# Minibinder mutants against a Corynebacterium ESAT-6-like protein

The target is an ESAT-6-like protein from Corynebacterium.

Target sequence: MEQFATEAEVMRAAADRTDDTNADVNREIDRIQQVAEATRSYWVGNAQRSFDDLMARYDDAQRRLSEALSAIAVNIRDNAKHYETTDATNTDSLRQLAGGLAL

Starting binder: SEEEKAADKERKQKFKEILEKEIREQAKEGQLTKEDADVLFKLAQQILEEDDYDKEEKLLKKASEEFLARTRVMKRLRRLLQDNGVIPNN

Computed backbone of the complex, before any changes:
Amino acid sequence: MEQFATEAEVMRAAADRTDDTNADVNREIDRIQQVAEATRSYWVGNAQRSFDDLMARYDDAQRRLSEALSAIAVNIRDNAKHYETTDATNTDSLRQLAGGLAL
Amino acid sequence: SEEEKAADKERKQKFKEILEKEIREQAKEGQLTKEDADVLFKLAQQILEEDDYDKEEKLLKKASEEFLARTRVMKRLRRLLQDNGVIPNN
Repeated sequence: MEQFATEAEVMRAAADRTDDTNADVNREIDRIQQVAEATRSYWVGNAQRSFDDLMARYDDAQRRLSEALSAIAVNIRDNAKHYETTDATNTDSLRQLAGGLAL
Repeated sequence: SEEEKAADKERKQKFKEILEKEIREQAKEGQLTKEDADVLFKLAQQILEEDDYDKEEKLLKKASEEFLARTRVMKRLRRLLQDNGVIPNN
């Protein structure tokens, strides 16, 4: 007997891994934000604007990554019957975000 | 002033302690390789030694970005984005 996963099973596994990565990334961003927040009082003078900008960047990145990764996983599952590319809008959003995170 | 100088030294020391504690915890958990942890420890020391506030600000931003980027989970994110054609395979 040949050991094949169906195309739909392969796609669902990829969507599951995307969801897992999404959860892990969000958890790590939360953790790093908590460490950064603990240092808030030590960013003094001209550095306070930089701290506020950094925290805003983390919040924005977390929200945009979560939404985009969720959309990728949904698109994969919706197209399990037929192969289609990721939505161009989601791809553009992720490219912009990756550039902002220096990925 | 003498008060500002003492407060500045205490501030940098406390920042260094917070950062290094987290570096050790993430290394213990396998989120940072030894090499990556060593880079972050160097940045923490550079921040402590920097007297120029503008340069210190740049070091603080760099440390925050490097900490996030060097974790195992963010490297996995980069790979996922590469595999899906969002960023180049480099």

All structures and binding outcomes here are computed predictions, and none comes from a laboratory measurement.

## Helix 4 and the acidic stretch of helix 1

Q: The starting binder is the first template, the design each mutant is built on and compared with. Its Arg78, in helix 4, has no steady contact with the target. R78V: keep or toss?

A: Toss; predicted binding is far worse, and the mutant cannot be placed reliably on the target. The contacts do not explain this, though valine's poor fit in helices may contribute.

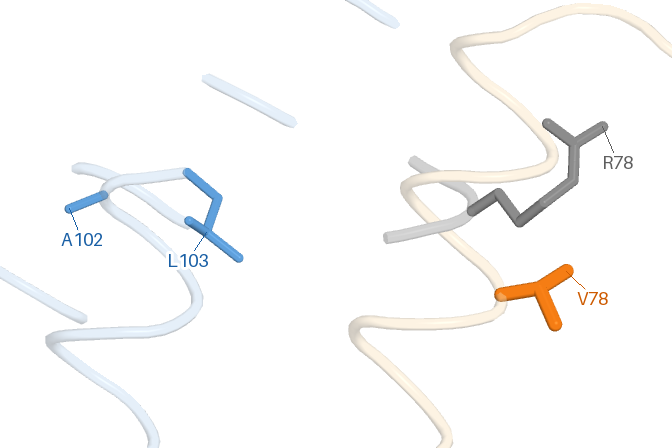
R78V is shown near target Ala102 and Leu103, with the old side chain gray, the new one orange and target residues blue. Dashes in these pictures mark polar contacts in a single prediction; the text follows the consensus of the predictions, so the two can differ.

Q: Binder Glu22, in helix 1, forms a salt bridge with target Arg31 and rests against target Val35. How would binding shift with E22Q?

A: It is predicted to weaken, and no dependable bound structure emerges. Glutamine has about the same size but no charge, which suggests that the salt bridge matters.

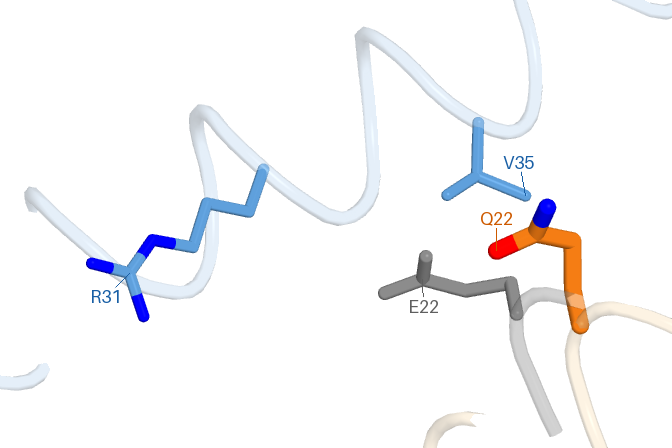
E22Q is shown with target Arg31 and Val35.

Q: Binder Leu77, in helix 4, nestles against target Val25, Leu65 and Leu69. Up, down, or flat: binding after L77I?

A: Down, by prediction, with the binder's placement uncertain. Isoleucine is just as hydrophobic but branches closer to the backbone, so this patch probably depends on leucine's shape.

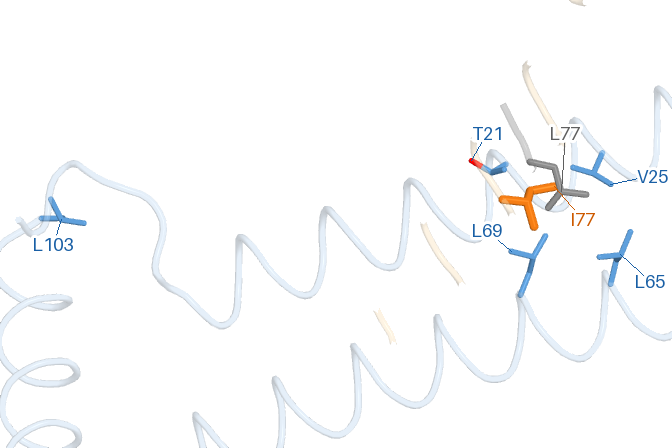
L77I appears among target Thr21, Val25, Leu65, Leu69 and Leu103.

Q: Binder Asp83, in helix 4, makes no lasting contact with the target. D83E: keep or toss, binding-wise?

A: Keep; predicted binding improves, and this mutant becomes the template. Glu83 has no steady partner either. Elsewhere, binder Leu68 reaches target Ile29 and binder Arg76 gains a hydrogen bond to target Thr21, while binder Glu65 loses its salt bridge to target Arg57. The benefit may be indirect, since glutamate favors helices more than aspartate does.

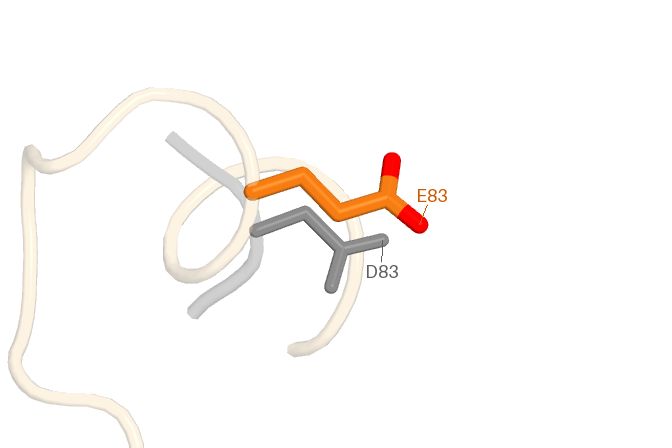
D83E is shown with no target residue close enough to draw.

## Around the target's Tyr42 and Trp43

Q: Binder Ile18, in helix 1, lies against target Ala38, Thr39 and Tyr42. How would binding shift if the template took on I18E?

A: It is expected to weaken sharply, and no convincing complex forms. Glutamate probably brings a charge into a snug, largely nonpolar site that has no positive partner for it.

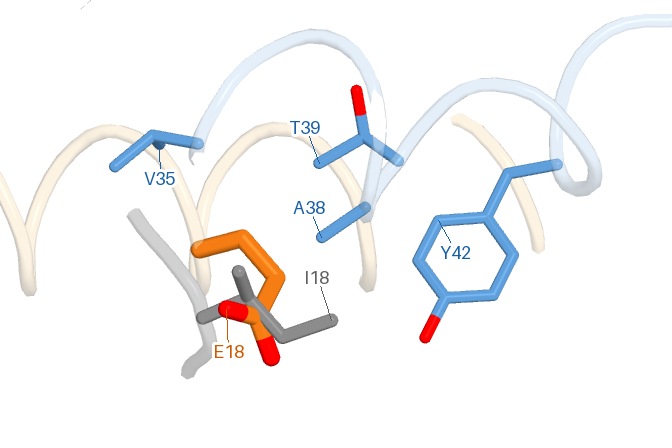
I18E is shown with target Val35, Ala38, Thr39 and Tyr42.

Q: Binder Leu60, in helix 3, leans on target Trp43. Is binding up, down, or flat after L60I?

A: Down, in the prediction, and the bound arrangement is unclear. Moving the side chain's branch point may spoil its fit against the flat tryptophan ring.

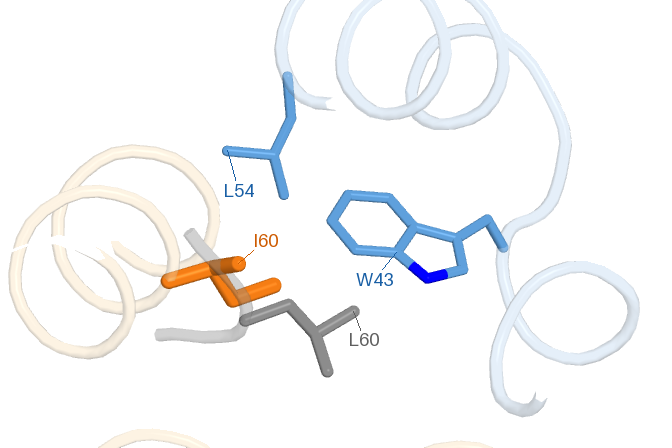
L60I appears beside target Trp43 and Leu54.

Q: In the template, Phe15 of helix 1 touches target Thr39, Tyr42 and Trp43. F15S: keep or toss?

A: Toss; computed binding falls steeply, leaving no trustworthy placement. Small, polar serine likely leaves a hollow where the phenyl ring meets the target's aromatic residues.

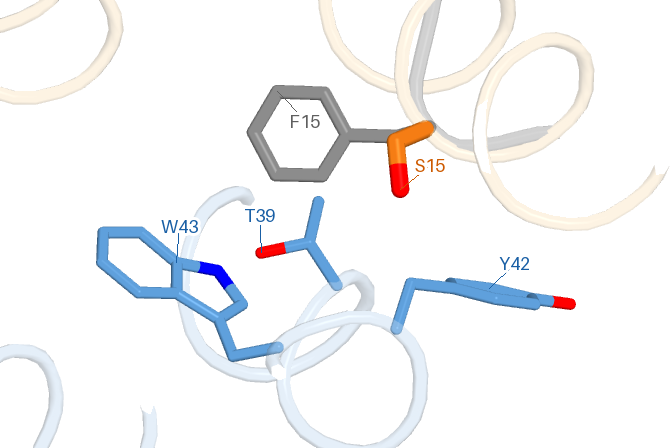
F15S, laid onto the template's pose, is shown with target Thr39, Tyr42 and Trp43.

Q: Binder Leu60 still sits against target Trp43. How would binding respond to L60F?

A: It is predicted to weaken. Phe60 touches target Ala36 and Leu54 as well as Trp43, but binder Arg76 loses its hydrogen bond to target Thr21. Wider contact need not mean a better fit. With isoleucine also worse, the site seems to prefer leucine's size and shape.

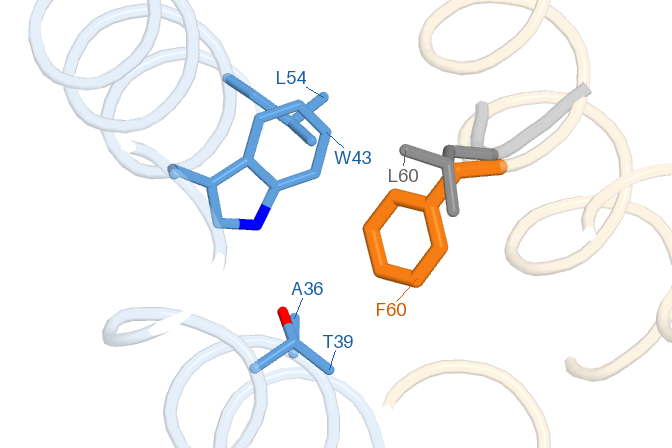
L60F is shown with target Ala36, Thr39, Trp43 and Leu54, with the old binder laid onto the new pose.

## Along helices 1 and 4

Q: The template's Glu22 pairs with target Arg31 and touches target Val35. Up, down, or flat: binding after E22R?

A: Down, as modelled. Arg22 still lies against both target residues, but now sets a positive charge beside Arg31. Together with E22Q, this points to a need for negative charge here.

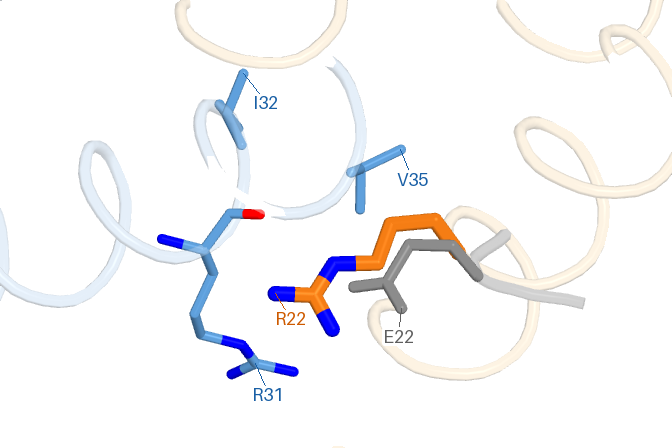
E22R appears with target Arg31, Ile32 and Val35.

Q: Binder Leu80, in helix 4, covers target Thr18 and Thr21. L80K: keep or toss?

A: Toss; predicted binding is much worse, with no reliable bound structure. Threonines offer methyl groups as well as hydroxyls, so leucine may be making a hydrophobic contact that charged lysine cannot replace.

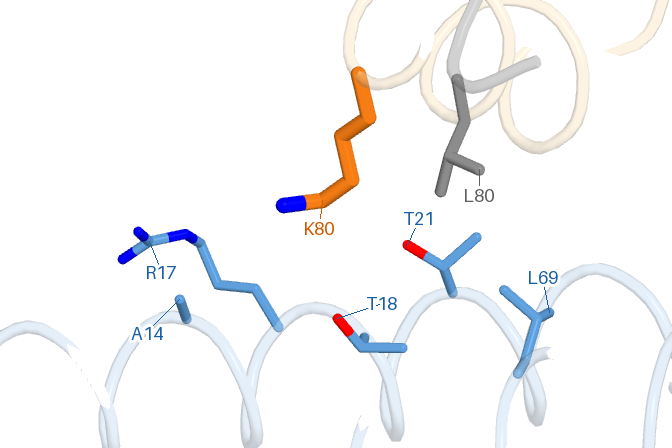
L80K is shown with target Ala14, Arg17, Thr18, Thr21 and Leu69.

Q: Binder Ile18 meets target Ala38, Thr39 and Tyr42. How would binding shift with I18R?

A: It is expected to weaken greatly, and the mutant's position on the target is unresolved. Both charges fare badly here, which suggests that the site calls for a compact hydrophobic side chain.

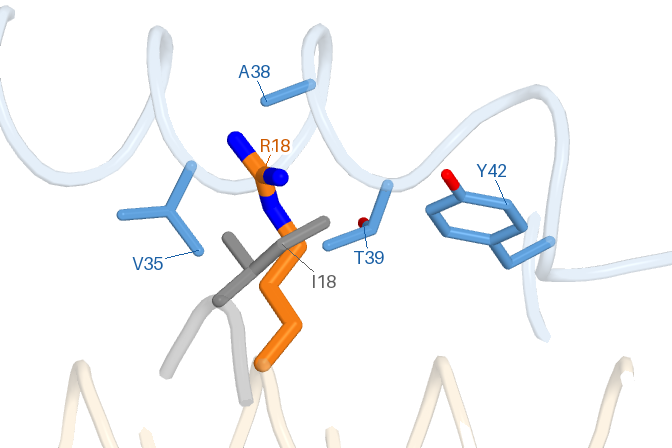
I18R appears among target Val35, Ala38, Thr39 and Tyr42.

Q: Binder Arg11, in helix 1, hydrogen-bonds to the backbone of target Tyr42 and lies along that residue and target Val44. Does R11F send binding up, down, or leave it flat?

A: Far down, by prediction, with no credible complex to inspect. Phenylalanine offers nonpolar surface, but its side chain cannot donate that hydrogen bond, which is a likely cause of the loss.

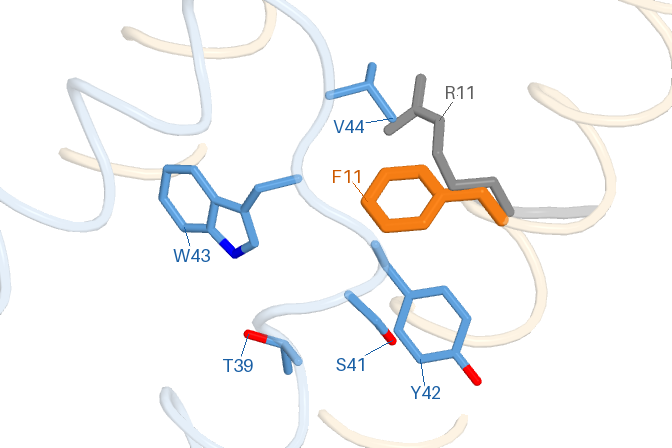
R11F, laid onto the template's pose, is shown with target Thr39, Ser41, Tyr42, Trp43 and Val44.

Q: Binder Lys14, a turn further along helix 1, rests on target Tyr42. K14F: keep or toss?

A: Toss; computed binding worsens greatly, and the binder finds no clear placement. An aromatic pair might seem attractive, but there may be no room for a rigid, bulky ring beside this tyrosine.

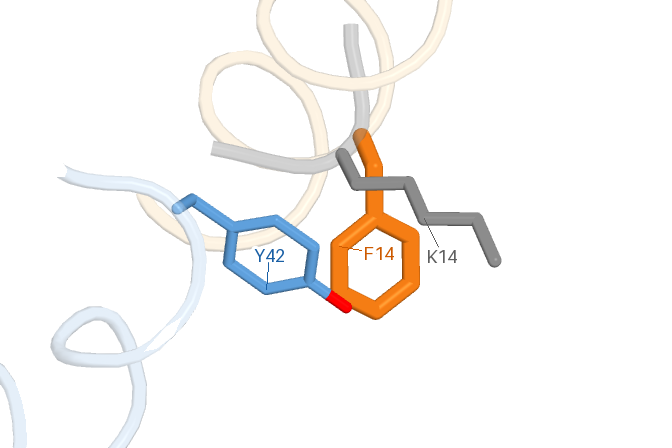
K14F, laid onto the template's pose, appears beside target Tyr42.

## Helix 3 and the target's Tyr58

Q: Binder Ser64, in helix 3, touches target Tyr58 and hydrogen-bonds to it through the binder's backbone. How would binding shift if the template took on S64F?

A: It is predicted to strengthen greatly, and the template becomes D83E+S64F. Phe64 keeps the backbone hydrogen bond and reaches target Ile32, Val35, Ala36, Trp43 and Leu54. The ring probably fills a hydrophobic pocket that serine leaves mostly empty. Elsewhere, binder Gln31 meets target Glu28 and binder Glu65 regains its salt bridge to target Arg57, while binder Phe15 loses contact with target Tyr42.

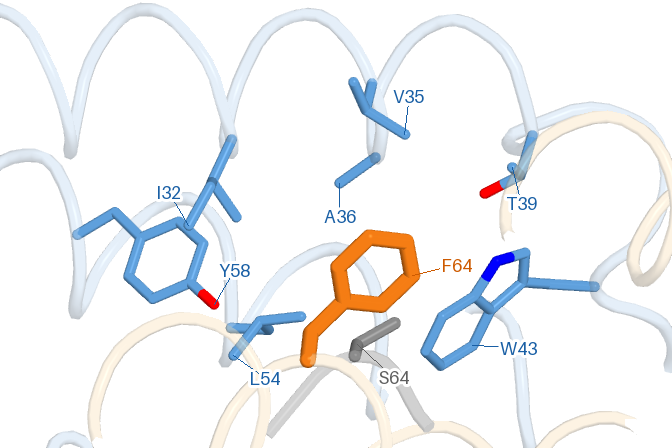
S64F is shown with target Ile32, Val35, Ala36, Thr39, Trp43, Leu54 and Tyr58.

Q: Next door in helix 3, binder Glu65 forms that salt bridge with target Arg57. Up, down, or flat: binding after E65D?

A: Up, in the prediction, so E65D joins the template. Asp65 keeps the salt bridge and adds backbone and side-chain hydrogen bonding to target Tyr58. Binder Phe64 now also presses against that tyrosine, while binder Gln31 parts from target Glu28. The shorter side chain seems to hold its carboxylate where it can serve both the arginine and the tyrosine.

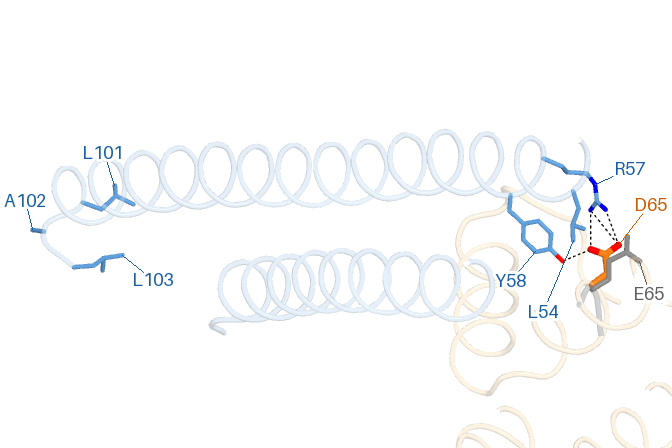
E65D appears with target Leu54, Arg57, Tyr58, Leu101, Ala102 and Leu103.

## The margins of helix 1

Q: In this template, binder Lys14 still touches target Tyr42. K14A: keep or toss?

A: Either; predicted binding is about the same, and the template retains lysine. Ala14 also touches the tyrosine. Lysine's charge and length therefore look dispensable, and the trouble with K14F is more plausibly the ring's bulk.

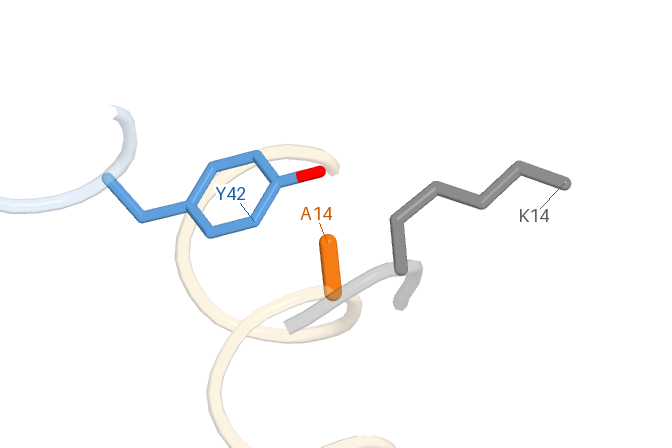
K14A is shown beside target Tyr42.

Q: Binder Glu25, in helix 1, only grazes target Arg31. How would binding shift with E25Q?

A: It is predicted to stay about level, so the template is unchanged. Gln25 brushes the arginine just as lightly. The same substitution is costly at binder position 22, which suggests that a charge counts most where it forms a close pair.

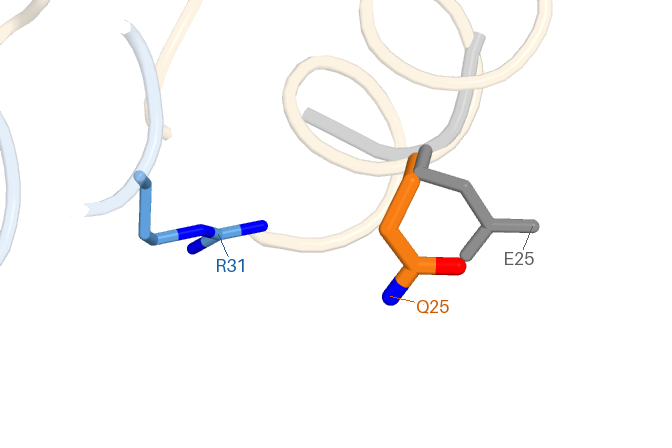
E25Q appears beside target Arg31.

## The whole interface

The best design overall is D83E+S64F+E65D. It is predicted to bind far better than the starting binder, and its interface is modelled with confidence.

Final sequence: SEEEKAADKERKQKFKEILEKEIREQAKEGQLTKEDADVLFKLAQQILEEDDYDKEEKLLKKAFDEFLARTRVMKRLRRLLQENGVIPNN

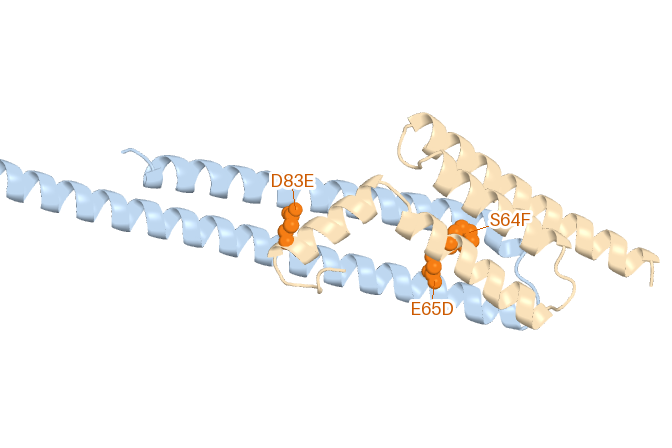
The final complex is shown with the target pale blue, the binder pale orange and the side chains of D83E+S64F+E65D as orange spheres.

The predictions favor a binder that fills the target's hydrophobic surface around Trp43. The largest gain comes from phenylalanine at binder position 64, which in the final design meets target Val35, Ala36, Trp43, Leu54 and Tyr58. Nearby, the binder does best with leucine at 60, an aromatic ring at 15 and a compact hydrophobic residue at 18. Binder Leu77 and Leu80 extend the nonpolar contact to target Thr18, Thr21, Val25, Leu65 and Leu69.

Around this core, the predictions favor well-placed polar groups: binder Arg11 for the backbone of target Tyr42, binder Glu22 for target Arg31, and binder Asp65 for target Arg57 and Tyr58. Binder Arg78 and Glu83 are preferred over the alternatives tried, although neither has a steady target partner. Binder position 14 tolerates alanine, and position 25 tolerates glutamine.

On the binder, the predictions argue against charge at 18 or 80, a small polar residue at 15, loss or reversal of the negative charge at 22, and phenylalanine at 11, 14 or 60. They also disfavor the beta-branched replacements tried: isoleucine at 60 or 77 and valine at 78. Added bulk appears to help where the target has a pocket to receive it.